The target is the B5 domain of the phenylalanine--tRNA ligase beta subunit from Rhodopirellula baltica.

Target sequence: PARETVLLRPKRVAALLGLEIETAELDKILRSLGCEVSAFADGLQCVPPSWRHDLTREVDLIEEVARIHGYDQIPE

Starting antibody Fv, with the heavy chain (HC) and light chain (LC) each numbered sequentially: VH: QVQLQESGPGLVKPSQTLSLTCSFSGFSLSSIFDVIGWIRQPSGKGLEWLAHININDKKIYNPSLKSRLTISKDTSKNQVSLKITSVTAADTAVYFCARLNLGYSDNDSWGQGTLVTVSS VL: DIQMTQSTSSLSASVGDRVTITCRASQSIDIIVNWYQQKPGKAVKLLIYWDDKLASGVPSRFSGSGSGTDYTLTISSLQQEDFATYFCQQIRSQLLTFGQGTKLEIK

Predicted structure:
Amino acid sequence: PARETVLLRPKRVAALLGLEIETAELDKILRSLGCEVSAFADGLQCVPPSWRHDLTREVDLIEEVARIHGYDQIPE
Amino acid sequence: QVQLQESGPGLVKPSQTLSLTCSFSGFSLSSIFDVIGWIRQPSGKGLEWLAHININDKKIYNPSLKSRLTISKDTSKNQVSLKITSVTAADTAVYFCARLNLGYSDNDSWGQGTLVTVSS
Amino acid sequence: DIQMTQSTSSLSASVGDRVTITCRASQSIDIIVNWYQQKPGKAVKLLIYWDDKLASGVPSRFSGSGSGTDYTLTISSLQQEDFATYFCQQIRSQLLTFGQGTKLEIK
Repeated sequence: PARETVLLRPKRVAALLGLEIETAELDKILRSLGCEVSAFADGLQCVPPSWRHDLTREVDLIEEVARIHGYDQIPE
Repeated sequence: QVQLQESGPGLVKPSQTLSLTCSFSGFSLSSIFDVIGWIRQPSGKGLEWLAHININDKKIYNPSLKSRLTISKDTSKNQVSLKITSVTAADTAVYFCARLNLGYSDNDSWGQGTLVTVSS
Repeated sequence: DIQMTQSTSSLSASVGDRVTITCRASQSIDIIVNWYQQKPGKAVKLLIYWDDKLASGVPSRFSGSGSGTDYTLTISSLQQEDFATYFCQQIRSQLLTFGQGTKLEIK
């Protein structure tokens, strides 16, 4: 069966992490996780790989962004 | 059954350090956005967030109070502690411990709160 | 630092009314807004998270909306158990700020 599509909005990444990460960098990070990524409205539409059952919500993708981009770079 | 219980001194004299402990059960922190936090409410007033700590010991403090706050976690005891130094009457409040999710989740749960009065 | 203002501190309404509680952010930047209900003697309860998502076990008469600086909590048909104090809460950079609260009272 098809995996869920999850929208990742750069504005929600900025809100939660306090980091302004370029959409191109977010695209790169998501693809490095094995995601299929396409542009959609105000963000990226992501299909996580079938073995990543933990990536079902936008916040799951934001957590992976934080991990790969560098958790120590998050303000405060 | 998720439970959080605050423990504190009840009464603290001005200029002393207020120490609070939150004992929790019925859940584990599983995400960097799943935190244990402290919120206070002076009588008849609104809620003021103080600090939170996550599974990786990342500590975030209310910037207006940061110089007076220390949060810490003992995972083996399922406890989170908060210290507030140099207290004044303005620190009199009910103090709540809460599981808060900063992300896209409804895993919030709050303790009943403990009253701390700062008085001579 | 983002301040959240609930300009109405107290609101009177009758059972069956549609009630709207508003919350305004001090800056037009990206935030996440949650809504909480507080009753005396009860634990504080999450109603709405991530602006408009209904928390588990919360009746569908509650809804959230908003963007930018203006956020609202709506109760479509007020019930006796809905008389409480309601707080908005914003999240930015993992910092949390609550509005002052709006007390909903029986008219």

All structures and effects on binding described here come from computation, not experiment.

The first candidate, HC F33L with LC R92S, is predicted to leave binding about unchanged. In CDR-H1, Phe33 rests against target Leu16, Leu17, Val59, Ile62 and Glu63, while leucine reaches only Leu16 and Glu63. In CDR-L3, serine gives up Arg92's salt bridge to target Glu20. HC Ile32 and Asn54 trade old contacts for new ones around target Asp72, which may compensate. The starting antibody remains the working design.

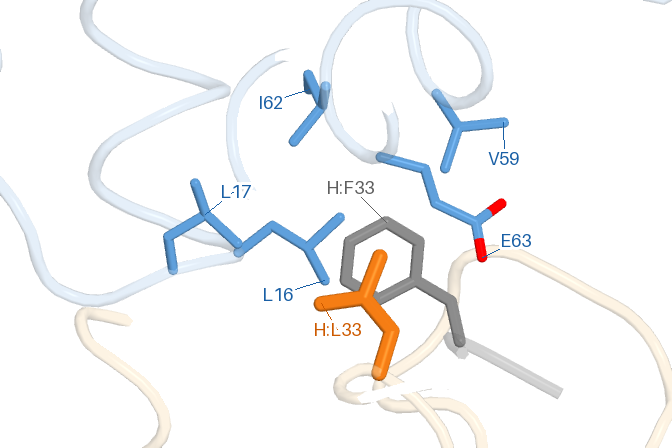
HC F33L beside target Leu16, Leu17, Val59, Ile62 and Glu63, with the old side chain gray, the new one orange and target residues blue. The close-ups each come from a single predicted structure, whose polar contacts are dashed; only those that persist from model to model count as bonds in the text.

Pairing HC K59H with LC D51Q is also expected to make little difference to affinity. Lys59 in CDR-H2 only grazes target Glu76, so histidine has little to lose. Asp51 in CDR-L2 forms a salt bridge with target Arg12, and glutamine finds no lasting contact in its place. That bridge may be dispensable, at least in this pairing. Neither replacement is kept.

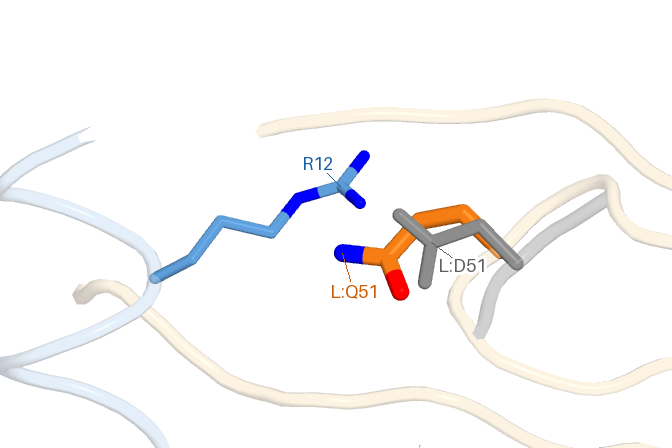
LC D51Q beside target Arg12.

HC S31R is predicted to strengthen binding. This CDR-H1 serine hydrogen bonds to target Glu63, whereas the longer, positively charged arginine forms salt bridges with both Asp60 and Glu63. Reaching this acidic patch seems to outweigh the nearby positive charge of target Arg57 and the loss of a bridge between HC Lys66 and target Glu76. Arg31 joins the working design.

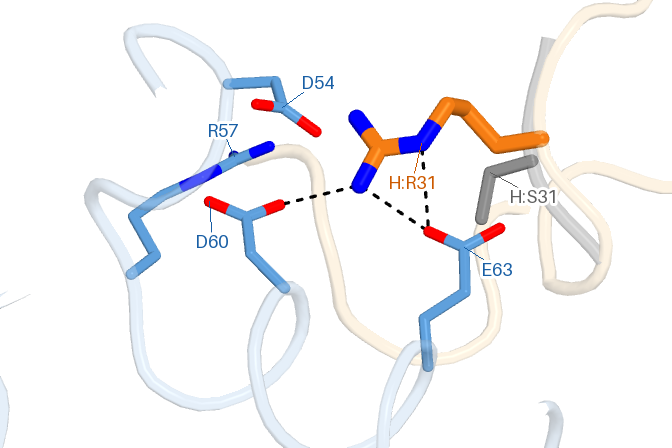
HC S31R with target Asp54, Arg57, Asp60 and Glu63.

With HC R31N, the antibody is predicted to bind worse. Short, neutral asparagine loses both salt bridges and only brushes target Glu63, and the backbone hydrogen bond from LC Gln94 to target Leu16 also disappears. The likely problem is that nothing makes up for these losses, so Arg31 stays.

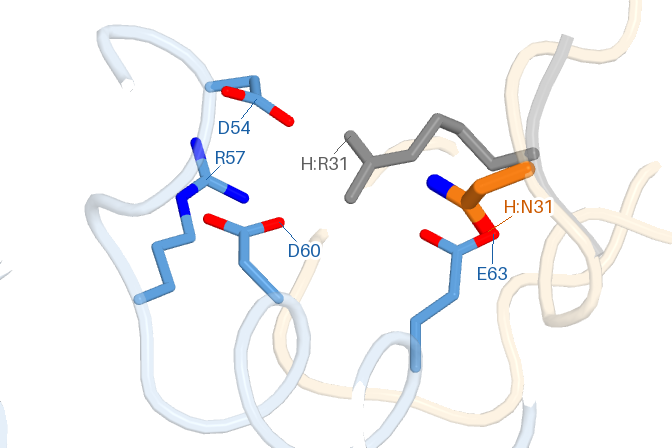
HC R31N with target Asp54, Arg57, Asp60 and Glu63.

Together, HC I60L and HC Y104V are expected to enhance affinity. In CDR-H3, valine gives up tyrosine's packing against target Arg57 but keeps the backbone hydrogen bond to it, and now touches Leu16 as well as Val59. LC Ile31 also gains a backbone hydrogen bond to target Arg12. In CDR-H2, Leu60 sits more loosely against target Glu76 than isoleucine does. Valine's fit to the nonpolar surface is a plausible cause, but the two effects cannot be separated. Both replacements are carried forward.

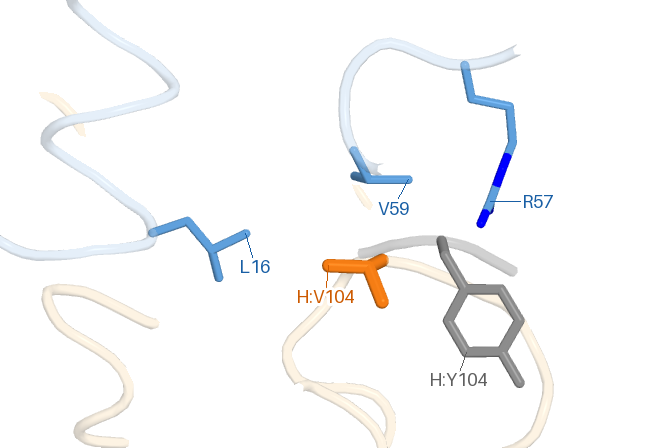
HC Y104V next to target Leu16, Arg57 and Val59.

LC R92D is predicted to weaken binding. Arginine lies against target Ala14 and Ala15 and pairs with Glu20, while aspartate retains just a glancing contact with Ala15. Reversing the charge removes the salt bridge and probably suits the neighborhood of Glu20 poorly. The working design keeps Arg92.

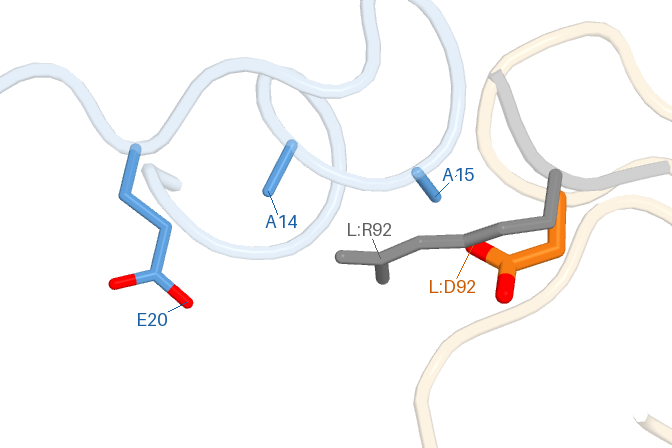
LC R92D near target Ala14, Ala15 and Glu20.

The candidate carrying HC F33V and LC I32L is predicted to bind far worse and is dropped. In the working design, HC Phe33 covers target Leu16, Leu17 and Glu63, and Ile32 in CDR-L1 meets target Ala15 and Leu16. The altered antibody cannot be placed reliably on the target, so there are no new contacts to interpret. Disturbing two neighbors of Leu16 at once may be too much, though neither replacement can be blamed alone.

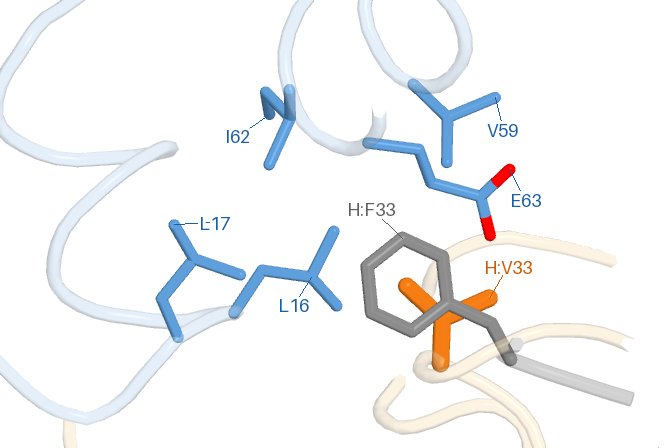
HC F33V with target Leu16, Leu17, Val59, Ile62 and Glu63.

Combining HC F33I with LC Q94I is expected to reduce affinity. In CDR-L3, Ile94 preserves the backbone hydrogen bond to target Leu16 and adds packing against Leu16, Tyr71 and Ile74. However, HC Ile33 loses both target leucines and holds only Glu63, and LC Arg92 loses its bridge to target Glu20. The added packing apparently cannot cover those losses, and neither replacement is adopted.

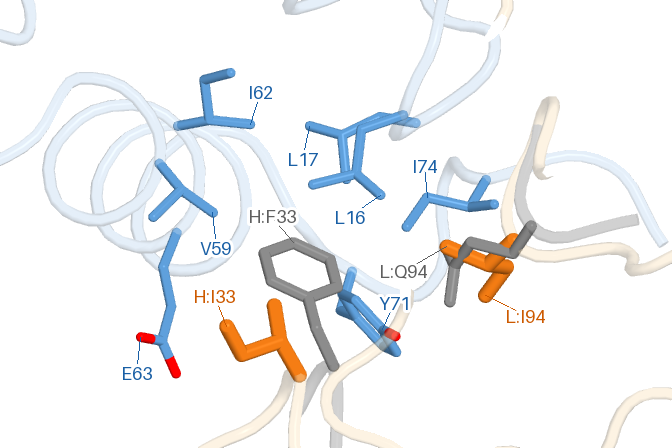
HC F33I and LC Q94I among target Leu16, Leu17, Val59, Ile62, Glu63, Tyr71 and Ile74.

HC V104E is predicted to bind better than the working design. Glutamate gives up valine's contact with target Leu16, keeps the Val59 packing and the backbone bond to Arg57, and adds hydrogen bonds to the backbone of Glu58 and Val59. A carboxylate is a good acceptor for backbone NH groups, which may explain why it is favored despite Glu58's like charge. Elsewhere, HC Phe33 regains target Val59 and LC Trp50 hydrogen bonds to target Glu58, while HC Lys58 lets go of target Ile74 and Glu76. Glu104 is kept.

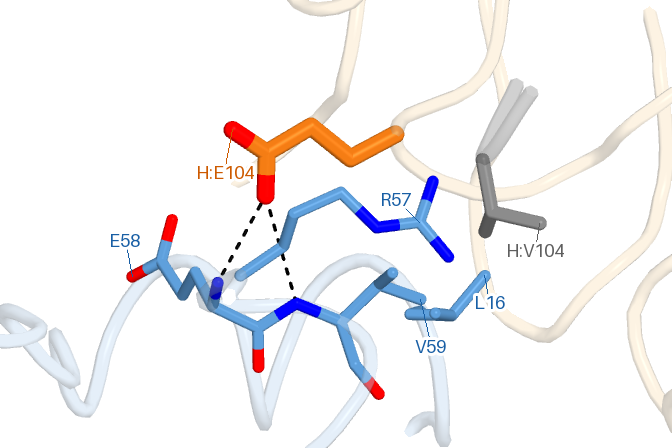
HC V104E beside target Leu16, Arg57, Glu58 and Val59.

Tried alone, HC F33L is predicted to weaken binding. Leucine again keeps target Leu16 and Glu63 but misses Leu17, Val59 and Ile62, suggesting that the broad aromatic ring is needed to span this hydrophobic patch. The earlier neutral result involves a second replacement and a different background, so it is a poor guide to leucine alone. Phe33 stays.

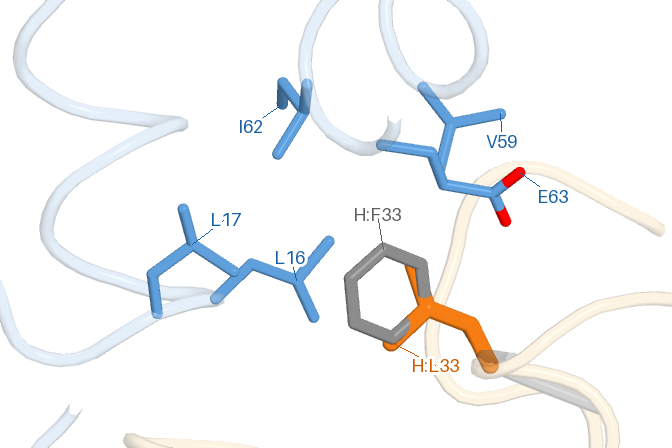
HC F33L against target Leu16, Leu17, Val59, Ile62 and Glu63.

In CDR-H3, HC L102Y is expected to reduce affinity. Leucine hardly reaches target Leu16, whereas tyrosine packs against it, and LC Asp30 picks up target Ala15. These added contacts do not explain the outcome. Leu102 is retained.

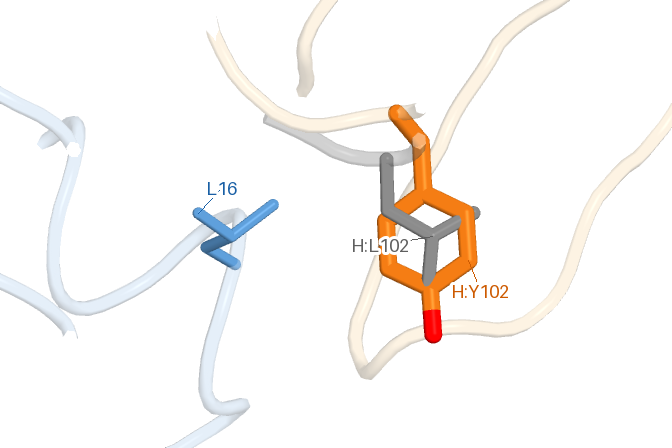
HC L102Y next to target Leu16.

LC I32L plus LC W50Y is predicted to weaken binding greatly. Trp50 in CDR-L2 packs against target Arg12, Val59 and Ile62, while tyrosine offers only hydrogen bonds to Arg9 and Glu58. LC Leu32 keeps target Arg12 but loses Ala15 and Leu16. The antibody shifts, forming some new hydrogen bonds while breaking the links from HC Glu104 to target Val59's backbone and from LC Asp51 to target Arg12. Lost nonpolar packing is a likely cause, and both replacements are discarded.

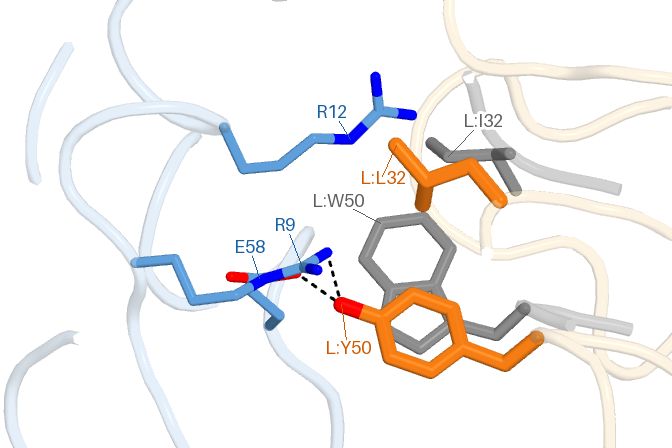
LC W50Y and LC I32L with target Arg9, Arg12 and Glu58, the old binder superimposed on the new pose.

A candidate with HC I32F and HC E104W is predicted to bind worse. In CDR-H1, Phe32 keeps isoleucine's contact with target Glu63, adds a backbone hydrogen bond to it and reaches Tyr71 and Ile74. Trp104 lies against target Arg57 and Val59 but makes none of glutamate's hydrogen bonds, and HC Phe33 slips off Val59. Those losses may outweigh the extra aromatic packing. The working design is unchanged.

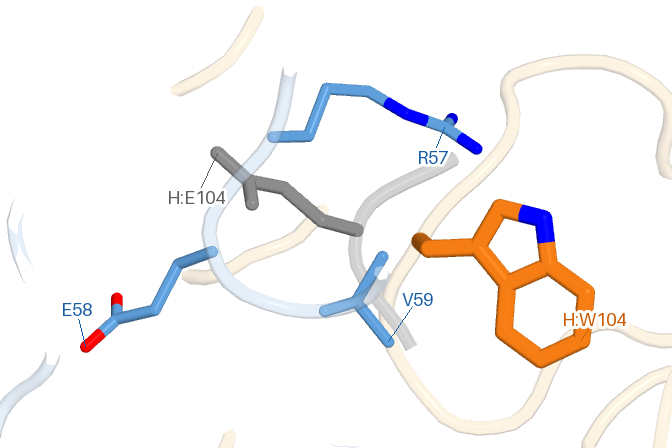
HC E104W with target Arg57, Glu58 and Val59.

HC R31G is expected to leave affinity about the same. Glycine forfeits the salt bridges to target Asp60 and Glu63, but neighboring HC Ile32 gains a backbone hydrogen bond to Glu63. Glycine's flexibility may allow this compensation, which is not seen with asparagine. Arg31 stays, although its bridges appear replaceable in this background.

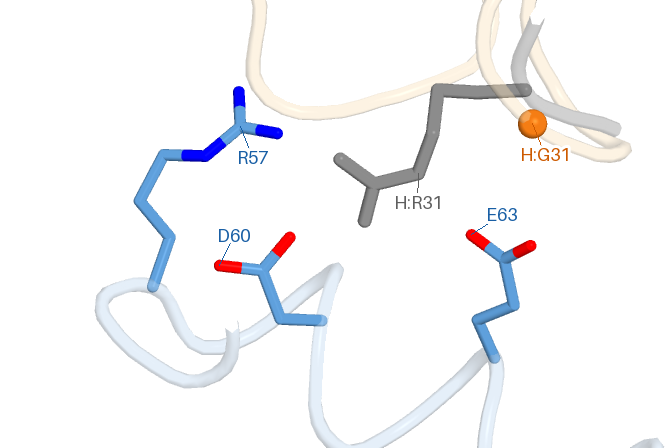
HC R31G near target Arg57, Asp60 and Glu63.

LC R92W is expected to reduce affinity and is not kept. Despite its size, tryptophan only skims target Ala14, Ala15 and Gly18, and it cannot reproduce arginine's salt bridge to Glu20. LC Trp50 also loses its hold on target Glu58 and Ile62. Bulk seems a poor substitute for a flexible, charged side chain here.

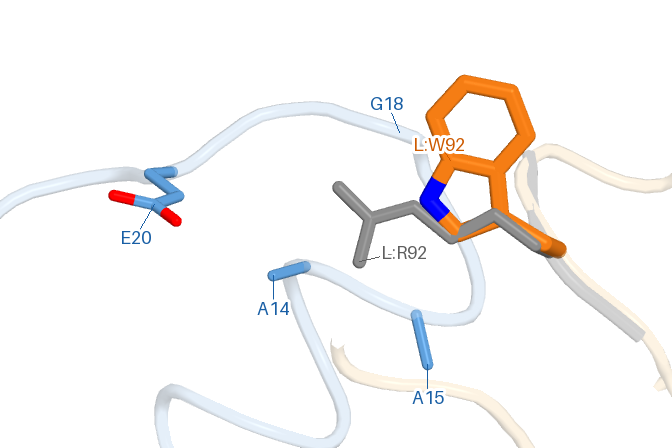
LC R92W beside target Ala14, Ala15, Gly18 and Glu20.

The best design overall carries HC S31R, I60L and Y104E, the last reached by way of valine. It is predicted to bind far better than the starting antibody, and its interface is modelled with confidence.

Final sequence: VH: QVQLQESGPGLVKPSQTLSLTCSFSGFSLSRIFDVIGWIRQPSGKGLEWLAHININDKKLYNPSLKSRLTISKDTSKNQVSLKITSVTAADTAVYFCARLNLGESDNDSWGQGTLVTVSS VL: DIQMTQSTSSLSASVGDRVTITCRASQSIDIIVNWYQQKPGKAVKLLIYWDDKLASGVPSRFSGSGSGTDYTLTISSLQQEDFATYFCQQIRSQLLTFGQGTKLEIK

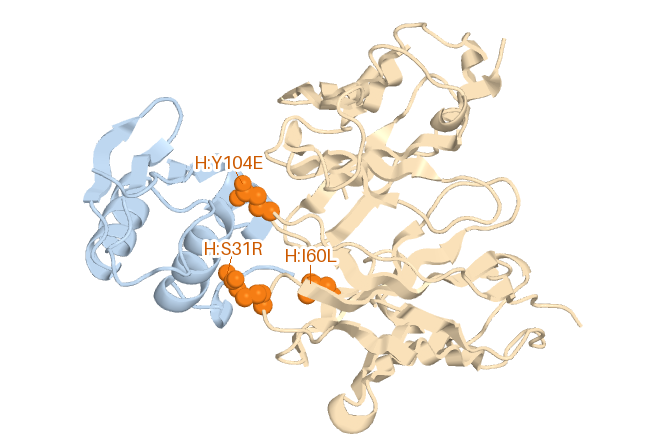
The whole final complex, with the target pale blue, the binder pale orange and side chains that differ from the start as orange spheres.

The predictions favor a binder that covers the target's helical, nonpolar surface at Ala15, Leu16, Leu17, Val59 and Ile62. That means aromatic rings at HC Phe33 and LC Trp50, with LC Ile32 alongside and the backbone of LC Ser93 and Gln94 bonded to target Ala15 and Leu16. The case for Phe33 is the most direct, since LC Trp50 and Ile32 are only ever changed in paired replacements.

Around that core, the predictions favor glutamate at HC 104, where it can hydrogen bond to the backbone of target Glu58 and Val59. Arginine suits HC 31, facing target Asp60 and Glu63, although glycine does about as well. Arginine also suits LC 92, facing target Glu20, with serine tolerated in the one pairing tried.

They argue against smaller aliphatic residues at HC 33, asparagine at HC 31, tyrosine at HC 102, and aspartate or tryptophan at LC 92. LC I32L deserves caution because it appears in both of the largest predicted losses. Extra packing out at target Tyr71 and Ile74 does not appear to repay giving up the hydrophobic core or the hydrogen bonds of HC Glu104.